# Single edits to a nanobody against a glutaredoxin family protein

The target is a glutaredoxin family protein from Pseudomonadota.

Target sequence: MSFSTDAPELTLYLRRWCHLCDDLLEQLRPMIAPLGVEVREIDIDEHPEFEASYGEHIPVLCVGERELCRHRLDPRAVQAYLLESRA

Starting nanobody sequence: QWQLVESGGGLVQAGGSLRLSCTASGFTVSDLWIGWYRQTAGNEREWVAFILDNGRLVYADSVEGRFTISRDNAKNTVYLQMNSLKPEDTAVYYCAALKFDYDRDRLYQYWGQGTPVTVSS

The two are predicted to dock like this:
């Protein structure tokens, strides 16, 4: 069994009680599990510094400061990122 | 209608080998991320090995070097060759597939029914 000790590779900006956010996570988890990739969930209601950037766009999935997709999972963009980063 | 059918499970002594098969119908295995999970009693399913749609093979640390995943596109079948089996490999093994539907921006996950593997000491 192998664990990363670094910060999670992906960040998902979301709110609680958000059906689009829940749907994105449900689709994302099986993509990332076989690759050992973790996602950090940031509830923007608890982090007002992110409201201007993400509030009207949630959920937003990022790698660091790079946005992969928003509102709904973009399977092509996420798959391309995951495969490219592991070439 | 989509279906994943596993076979090849059974009882084997430690140090032995088994080959699991997963035959797909209703989709083409080369278009999928397809592979295997396993589940022990009282635990969540854990991934074991996958073939990605670009042909890349990925293995869990616990099985790397002992298990080999492969794909036969003509038979629409994925195999898991399990060598040097240990009692801790005892589990129900599930074929699992991820299908990317780019027209709907959705990912679909499919499961087989599972094939039990018991490794005795």
């Amino acid at each position: 069994m192998s664990f990363s000790t670094d910060a999670p590779e992906l960040t998902l900006y979301l709110r609680r009680w958000c059906h689009l956010c829940d749907d994105l996570l449900e689709q994302l988890r099986p993509m990332i599990a076989p690759l050992g990739v973790e996602v950090r969930e940031i509830d923007i209601d608890e982090h007002p510094e992110f409201e201007a950037s993400y509030g009207e766009h949630i959920p937003v999935l990022c790698v660091g400061e790079r946005e992969l997709c928003r509102h709904r999972l973009d399977p092509r963009a996420v798959q391309a990122y995951l495969l490219e980063s592991r070439a | 209608q989509w279906q994943l059918v596993e076979s090849g499970g059974g009882l084997v002594q430690a140090g032995g080998s088994l080959r699991l098969s997963c035959t797909a119908s209703g989709f083409t295995v080369s278009d999928l991320w397809i592979g295997w999970y396993r589940q022990t009693a009282g635990n969540e399913r854990e991934w074991v090995a996958f073939i990605l749609d670009n042909g890349r093979l990925v293995y869990a640390d616990s099985v790397e070097g002992r298990f080999t995943i492969s794909r036969d596109n003509a038979k629409n079948t994925v195999y898991l060759q399990m060598n040097s089996l240990k009692p801790e490999d005892t589990a129900v093994y599930y074929c699992a597939a991820l299908k990317f539907d780019y027209d709907r921006d959705r990912l679909y996950q499919y499961w087989g029914q599972g094939t039990p593997v018991t490794v005795s000491s």

Every structure and every effect on binding described here is computed, and none has been measured.

## Mutant 1: N54Y

What happens when the small, polar Asn54 in the binder's CDR2 becomes tyrosine?

Prediction: The modelled interface deteriorates relative to the starting design, which remains the incumbent, the best design so far. Asn54 only grazes the target's Leu83. A ring might seem a way to build on that contact, but the mutant has no reliable pose, so the cause of the loss is unclear.

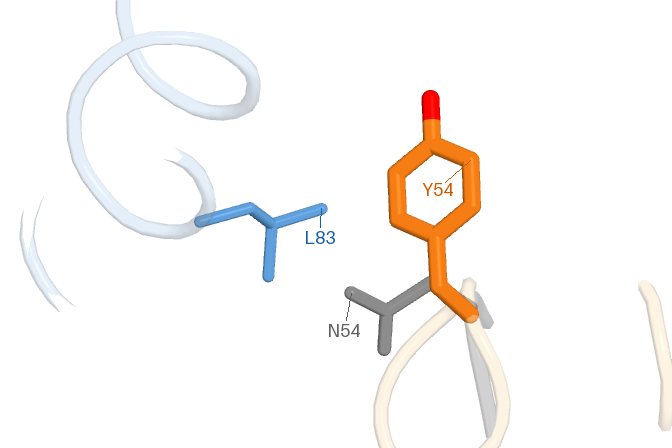
N54Y laid onto the earlier design's pose, with the old side chain in gray, the new one in orange and target Leu83 in blue. Throughout, dashed lines are the polar contacts of just the one model drawn; the text counts only contacts that most of the models share.

## Mutant 2: R106L

How does the binder fare with leucine in place of Arg106 in CDR3?

Prediction: With leucine, the modelled interface deteriorates. Arg106 forms a salt bridge with target Asp23, which an uncharged hydrocarbon side chain cannot do. Losing that pairing is a likely cost, although the mutant cannot be placed with confidence.

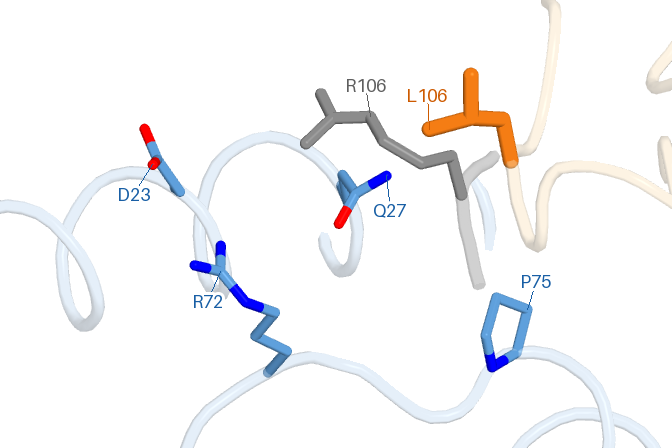
R106L with target Asp23, Gln27, Arg72 and Pro75.

## Mutant 3: R106K

What if the binder's Arg106 becomes lysine instead?

Prediction: Again the modelled interface deteriorates. Lysine keeps the positive charge that pairs with target Asp23, so charge alone seems insufficient. Arginine's longer reach and flat, hydrogen-bonding guanidinium group may matter, but there is no dependable pose to check this against.

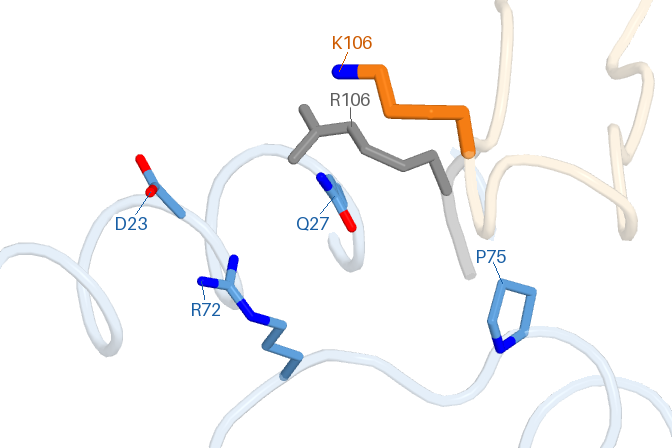
R106K with target Asp23, Gln27, Arg72 and Pro75.

## Mutant 4: F50R

What follows from exchanging Phe50 in CDR2 for arginine?

Prediction: The modelled interface deteriorates, and Phe50 stays. Its ring rests on target Pro34, a common and favorable pairing of an aromatic face with a proline ring. The mutant's placement is uncertain, but a flexible, charged side chain is probably a poor cover for this nonpolar spot.

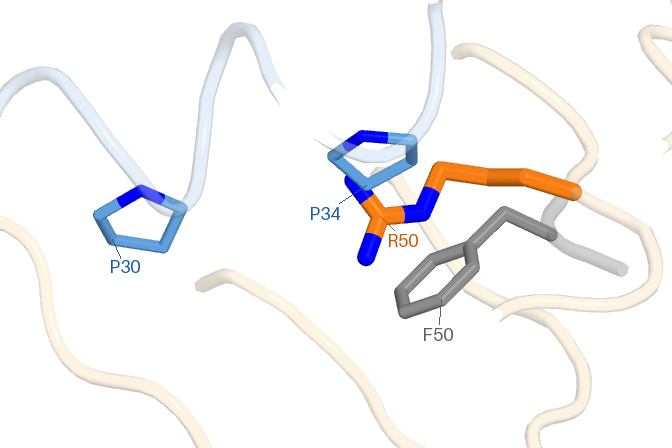
F50R with target Pro30 and Pro34.

## Mutant 5: L98Y

How does tyrosine compare with Leu98 in CDR3?

Prediction: This edit makes the modelled interface deteriorate. Leu98 lies against target Pro30, an aliphatic side chain meeting a nonpolar ring. Tyrosine may be too bulky or too polar for that space, though no trustworthy pose shows what it does.

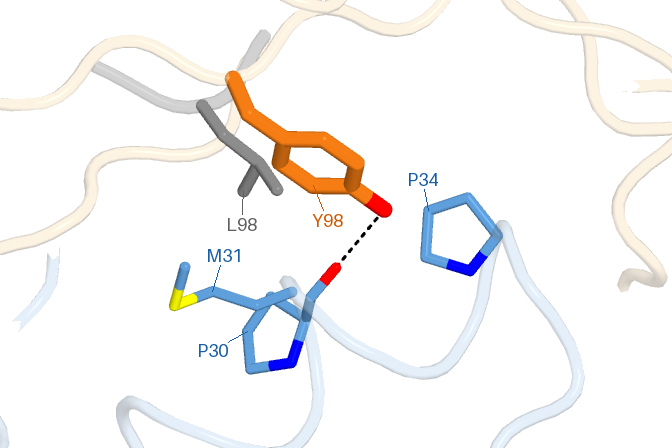
L98Y with target Pro30, Met31 and Pro34.

## Mutant 6: L107R

What is the effect of turning Leu107 in CDR3 into arginine?

Prediction: The modelled interface deteriorates. Leu107 hydrogen-bonds through its backbone to target Gln27 and packs against target Met31. Arginine has the same backbone, so the likelier problem is a long, charged side chain in hydrophobic surroundings. How the mutant sits on the target is unresolved.

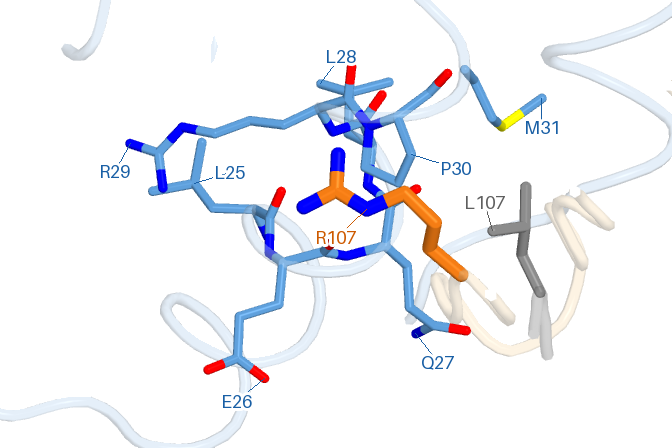
L107R laid onto the earlier design's pose, with the target stretch from Leu25 to Met31.

## Mutant 7: Y102L

What does leucine do in place of Tyr102 in CDR3?

Prediction: Under this edit the modelled interface deteriorates, leaving the starting design as the incumbent. Tyr102 leans on target Pro75 and Arg76 and hydrogen-bonds to target Gln79. Leucine has neither the broad ring nor the hydroxyl, which may explain the result, although its own contacts cannot be assigned reliably.

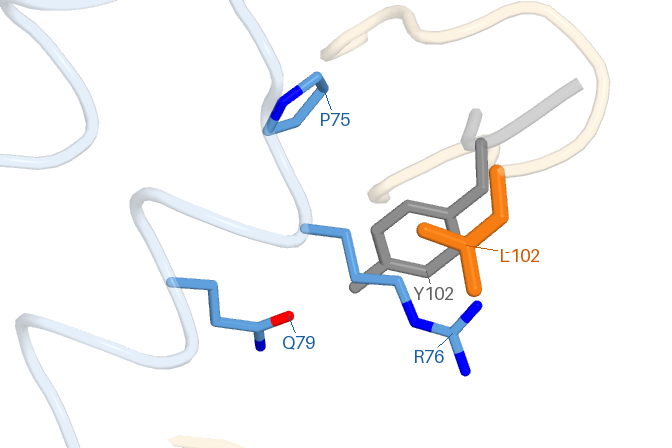
Y102L with target Pro75, Arg76 and Gln79.

## Mutant 8: R56Y

How does the design respond when Arg56 in CDR2 becomes tyrosine?

Prediction: The modelled interface improves greatly, and this mutant becomes the incumbent. Arg56 lies against target Arg86, bringing like charges together. Tyr56 keeps the contact with a neutral aromatic ring, generally a good partner for arginine, and so plausibly relieves repulsion.

Other binder residues gain contacts too. Trp33 reaches target Leu82, Asn54 hydrogen-bonds to the backbone of target Arg86, and Leu98 meets target Met31. The benefit may therefore include a closer fit across the site.

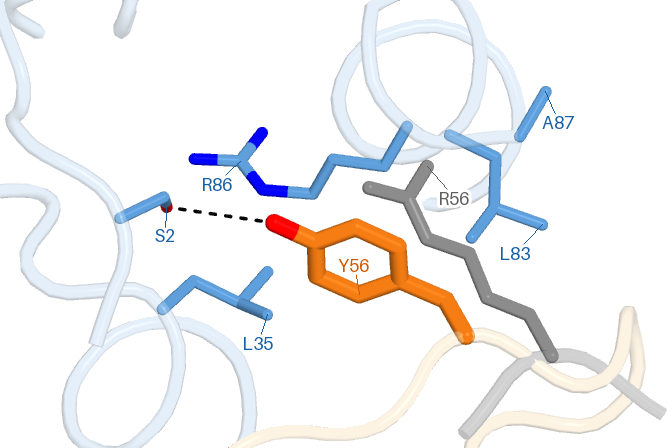
R56Y with target Leu35, Leu83, Arg86 and Ala87.

## Mutant 9: Y102L

With R56Y carried forward, what does changing the binder's Tyr102 to leucine do?

Prediction: Against the new incumbent, the modelled interface deteriorates sharply. Tyrosine's packing on target Pro75 and Arg76 and its hydrogen bond to target Gln79 give way to a mutant with no convincing pose. The gain in CDR2 apparently does not make this CDR3 residue dispensable.

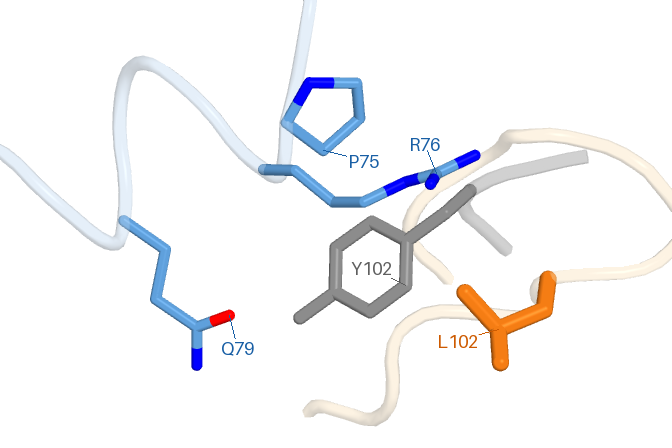
Y102L with target Pro75, Arg76 and Gln79.

## Mutant 10: R106K

How does lysine at binder position 106 fare alongside R56Y?

Prediction: The modelled interface deteriorates by a wide margin. The incumbent's Arg106 still pairs with target Asp23, whereas the lysine mutant again cannot be positioned with any certainty. This supports the inference that side-chain shape matters here, however conservative the edit looks in a sequence.

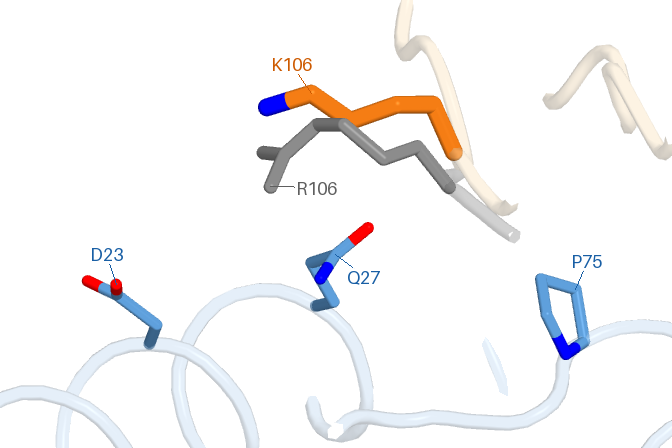
R106K with target Asp23, Gln27 and Pro75.

## Mutant 11: Y102D

What if the binder's Tyr102 becomes a short, negatively charged aspartate?

Prediction: The modelled interface deteriorates severely, so Tyr102 is retained. Asp102 forms a salt bridge with target Arg76 but gives up tyrosine's packing and its hydrogen bond to target Gln79. The binder's Phe100 leaves target Met31 and Gln79 for Pro75, and the binder's Asn54 loses its bond to the backbone of target Arg86.

Binder Arg106 also gains a salt bridge, with target Glu26. The new charge pairs apparently cannot repay the lost packing and hydrogen bonds, perhaps because charged groups must shed water to meet.

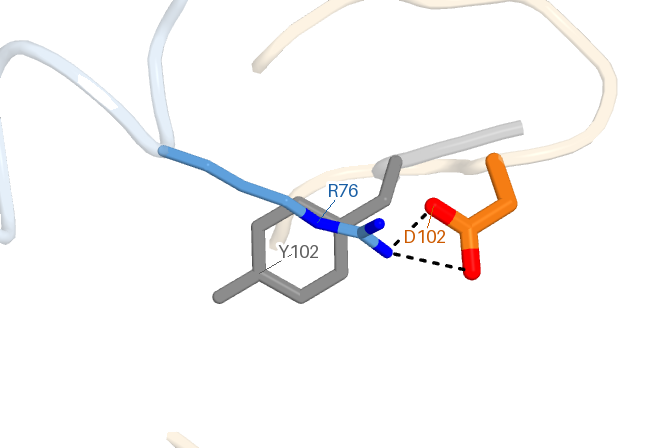
Y102D with target Arg76, the old binder laid onto the new pose.

## Mutant 12: L107V

What comes of shortening Leu107 in CDR3 to valine?

Prediction: With valine the modelled interface improves substantially, and the incumbent now carries both R56Y and L107V. The backbone hydrogen bond to target Gln27 persists, while the packing shifts from target Gln27 and Met31 to target Leu73 and Pro75. A compact, branched side chain seems to suit that nonpolar patch. Together with L107R, this suggests that the position favors something both small and hydrophobic.

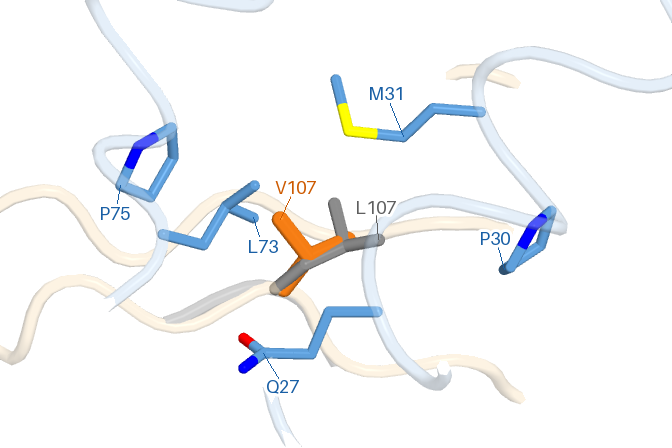
L107V with target Gln27, Pro30, Met31, Leu73 and Pro75.

## Mutant 13: R106E

What does reversing the charge at binder position 106, from arginine to glutamate, bring about?

Prediction: The modelled interface deteriorates on reversal. Arg106 pairs with target Asp23 and lies along target Gln27. Glu106 instead hydrogen-bonds to that glutamine and forms a salt bridge with target Arg72.

Next door, binder Val107 picks up target Met31 but loses target Leu73 and its backbone bond to target Gln27. Glutamate finds partners of its own, seemingly at the expense of its neighbor's fit.

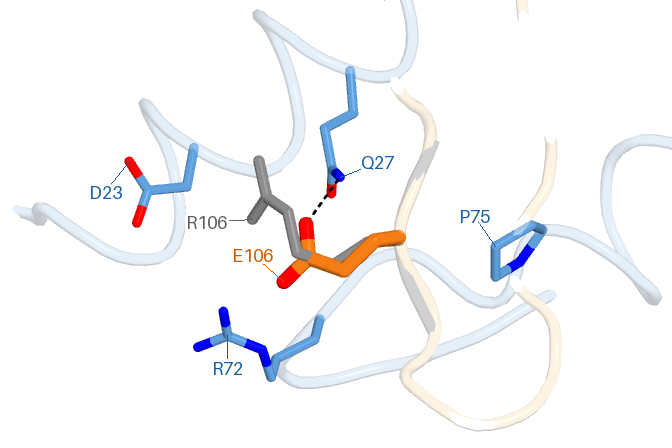
R106E with target Asp23, Gln27, Arg72 and Pro75.

## Mutant 14: Y102L

In a binder carrying R56Y and L107V, how does leucine compare with Tyr102?

Prediction: Once more the modelled interface deteriorates. This time there is a pose to inspect: Leu102 still touches target Pro75 and Arg76, but the hydrogen bond to target Gln79 is gone, and binder Asp105 loses contact with target Pro75. Tyrosine's advantage over both leucine and aspartate probably lies in supplying packing and a hydrogen bond together.

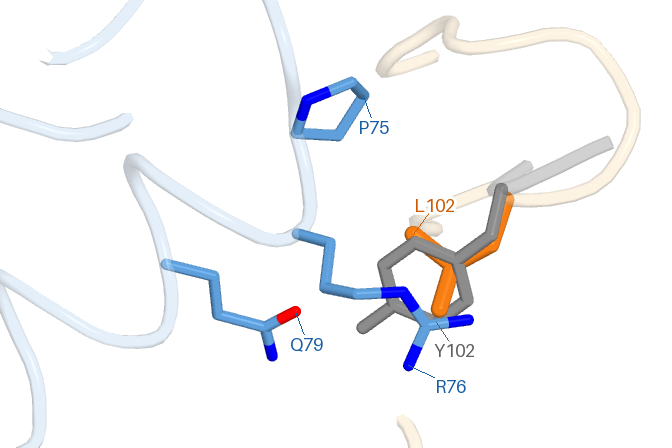
Y102L with target Pro75, Arg76 and Gln79.

## Mutant 15: F50W

What happens if Phe50 in CDR2 grows into tryptophan?

Prediction: The modelled interface is essentially unchanged, and the incumbent keeps Phe50. Either ring covers target Pro34, and the larger one finds no new partner. Set beside F50R, this suggests that an aromatic face matters more here than its exact size.

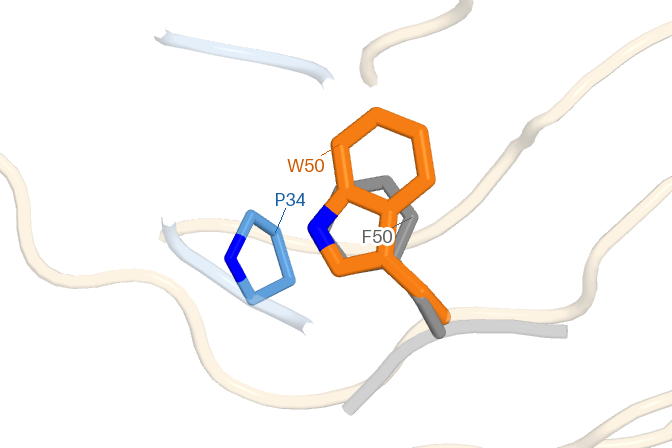
F50W with target Pro34.

## Mutant 16: V58L

What comes of lengthening Val58 in CDR2 to leucine?

Prediction: The longer side chain makes the modelled interface deteriorate. Val58 touches target Pro34, and Leu58 extends to target Leu35 as well. However, binder Leu52 comes away from target Leu83, and binder Asn54 loses its hydrogen bond to the backbone of target Arg86. The added bulk may nudge the rest of CDR2 out of place.

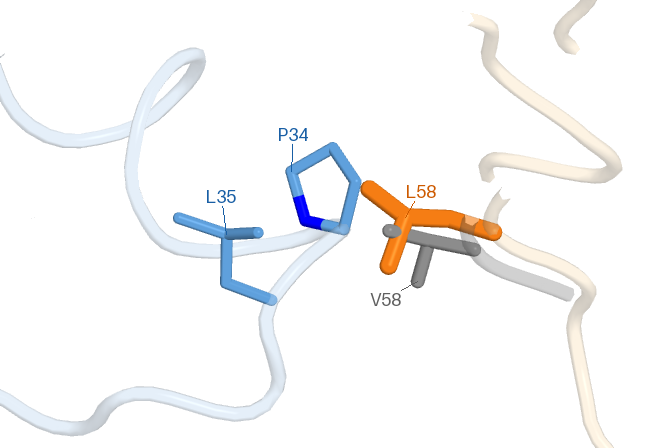
V58L with target Pro34 and Leu35.

## Mutant 17: Q109F

How does phenylalanine fare in place of Gln109 in CDR3?

Prediction: The modelled interface holds about steady, so the edit is not carried forward. Glutamine and phenylalanine both rest against target Pro30. Their very different chemistry makes little difference, which suggests a fairly tolerant position.

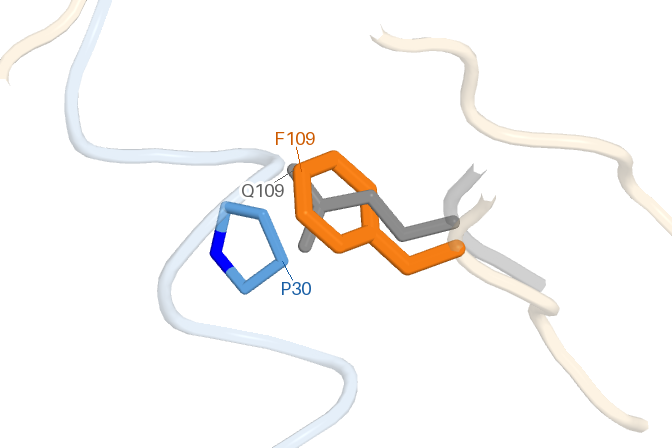
Q109F with target Pro30.

## Mutant 18: D105G

What is the effect of replacing Asp105 in CDR3 with glycine?

Prediction: The modelled interface deteriorates steeply, and the incumbent stands. Asp105 sits near the like-charged target Asp74, but it also packs against target Pro75. Glycine removes the charge and only brushes target Leu73 and Pro75.

The changes spread. Binder Tyr56 and Val58 gain target Leu35, and binder Val107 trades target Leu73 for Met31. Binder Trp33 loses target Leu82, and binder Asn54 loses its bond to the backbone of target Arg86. Lost packing and a more flexible loop may outweigh any relief from repulsion.

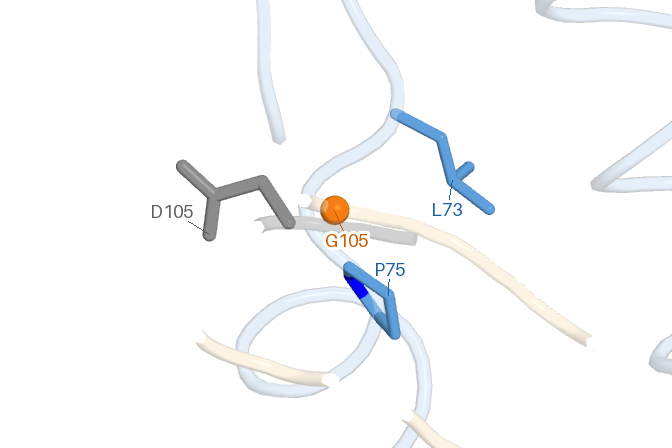
D105G with target Leu73 and Pro75.

## The resulting design

The best of the series is mutant 12, which carries R56Y and L107V. Its modelled interface is greatly improved over that of the starting design and is predicted with confidence.

Final nanobody sequence: QWQLVESGGGLVQAGGSLRLSCTASGFTVSDLWIGWYRQTAGNEREWVAFILDNGYLVYADSVEGRFTISRDNAKNTVYLQMNSLKPEDTAVYYCAALKFDYDRDRVYQYWGQGTPVTVSS

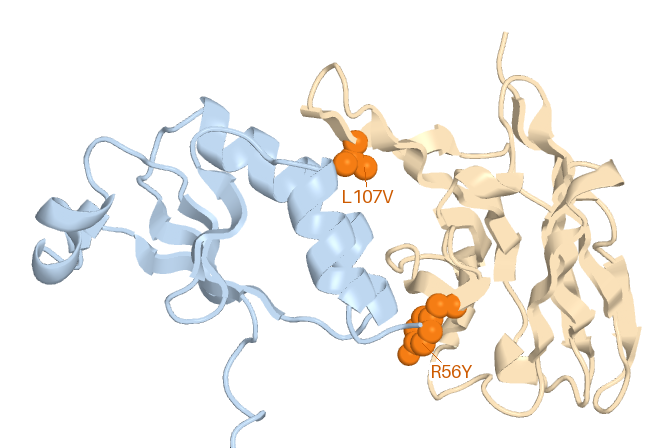
The whole final complex, with the target in pale blue, the binder in pale orange and the side chains changed by R56Y and L107V as orange spheres.

## What this target wants from a binder

The predictions favor aromatic and aliphatic cover for the target's nonpolar helical surface. Binder Trp33, never edited here, spans target Met31, Leu35, Gln79, Leu82 and Leu83, supported by binder Leu52, Leu98 and Phe100. Over target Pro34, the preferred binder residues are phenylalanine or tryptophan at 50 and valine at 58.

The large predicted gains come from tyrosine at binder position 56, against target Arg86, and compact valine at 107, against target Leu73 and Pro75. Polar contacts complete the fit: binder Tyr102 and Asp53 bond to target Gln79, binder Arg106 to target Asp23, binder Asn54 to the backbone of target Arg86, and the backbone of binder Val107 to target Gln27. Binder position 109 accepts glutamine or phenylalanine.

In the binder, the predictions disfavor arginine at 50, 56 or 107, tyrosine at 54 or 98, leucine at 58, glycine at 105, and every tested replacement of Tyr102 or Arg106. They favor side chains that fit while preserving their neighbors' contacts over those that add a salt bridge or extra packing at a cost elsewhere.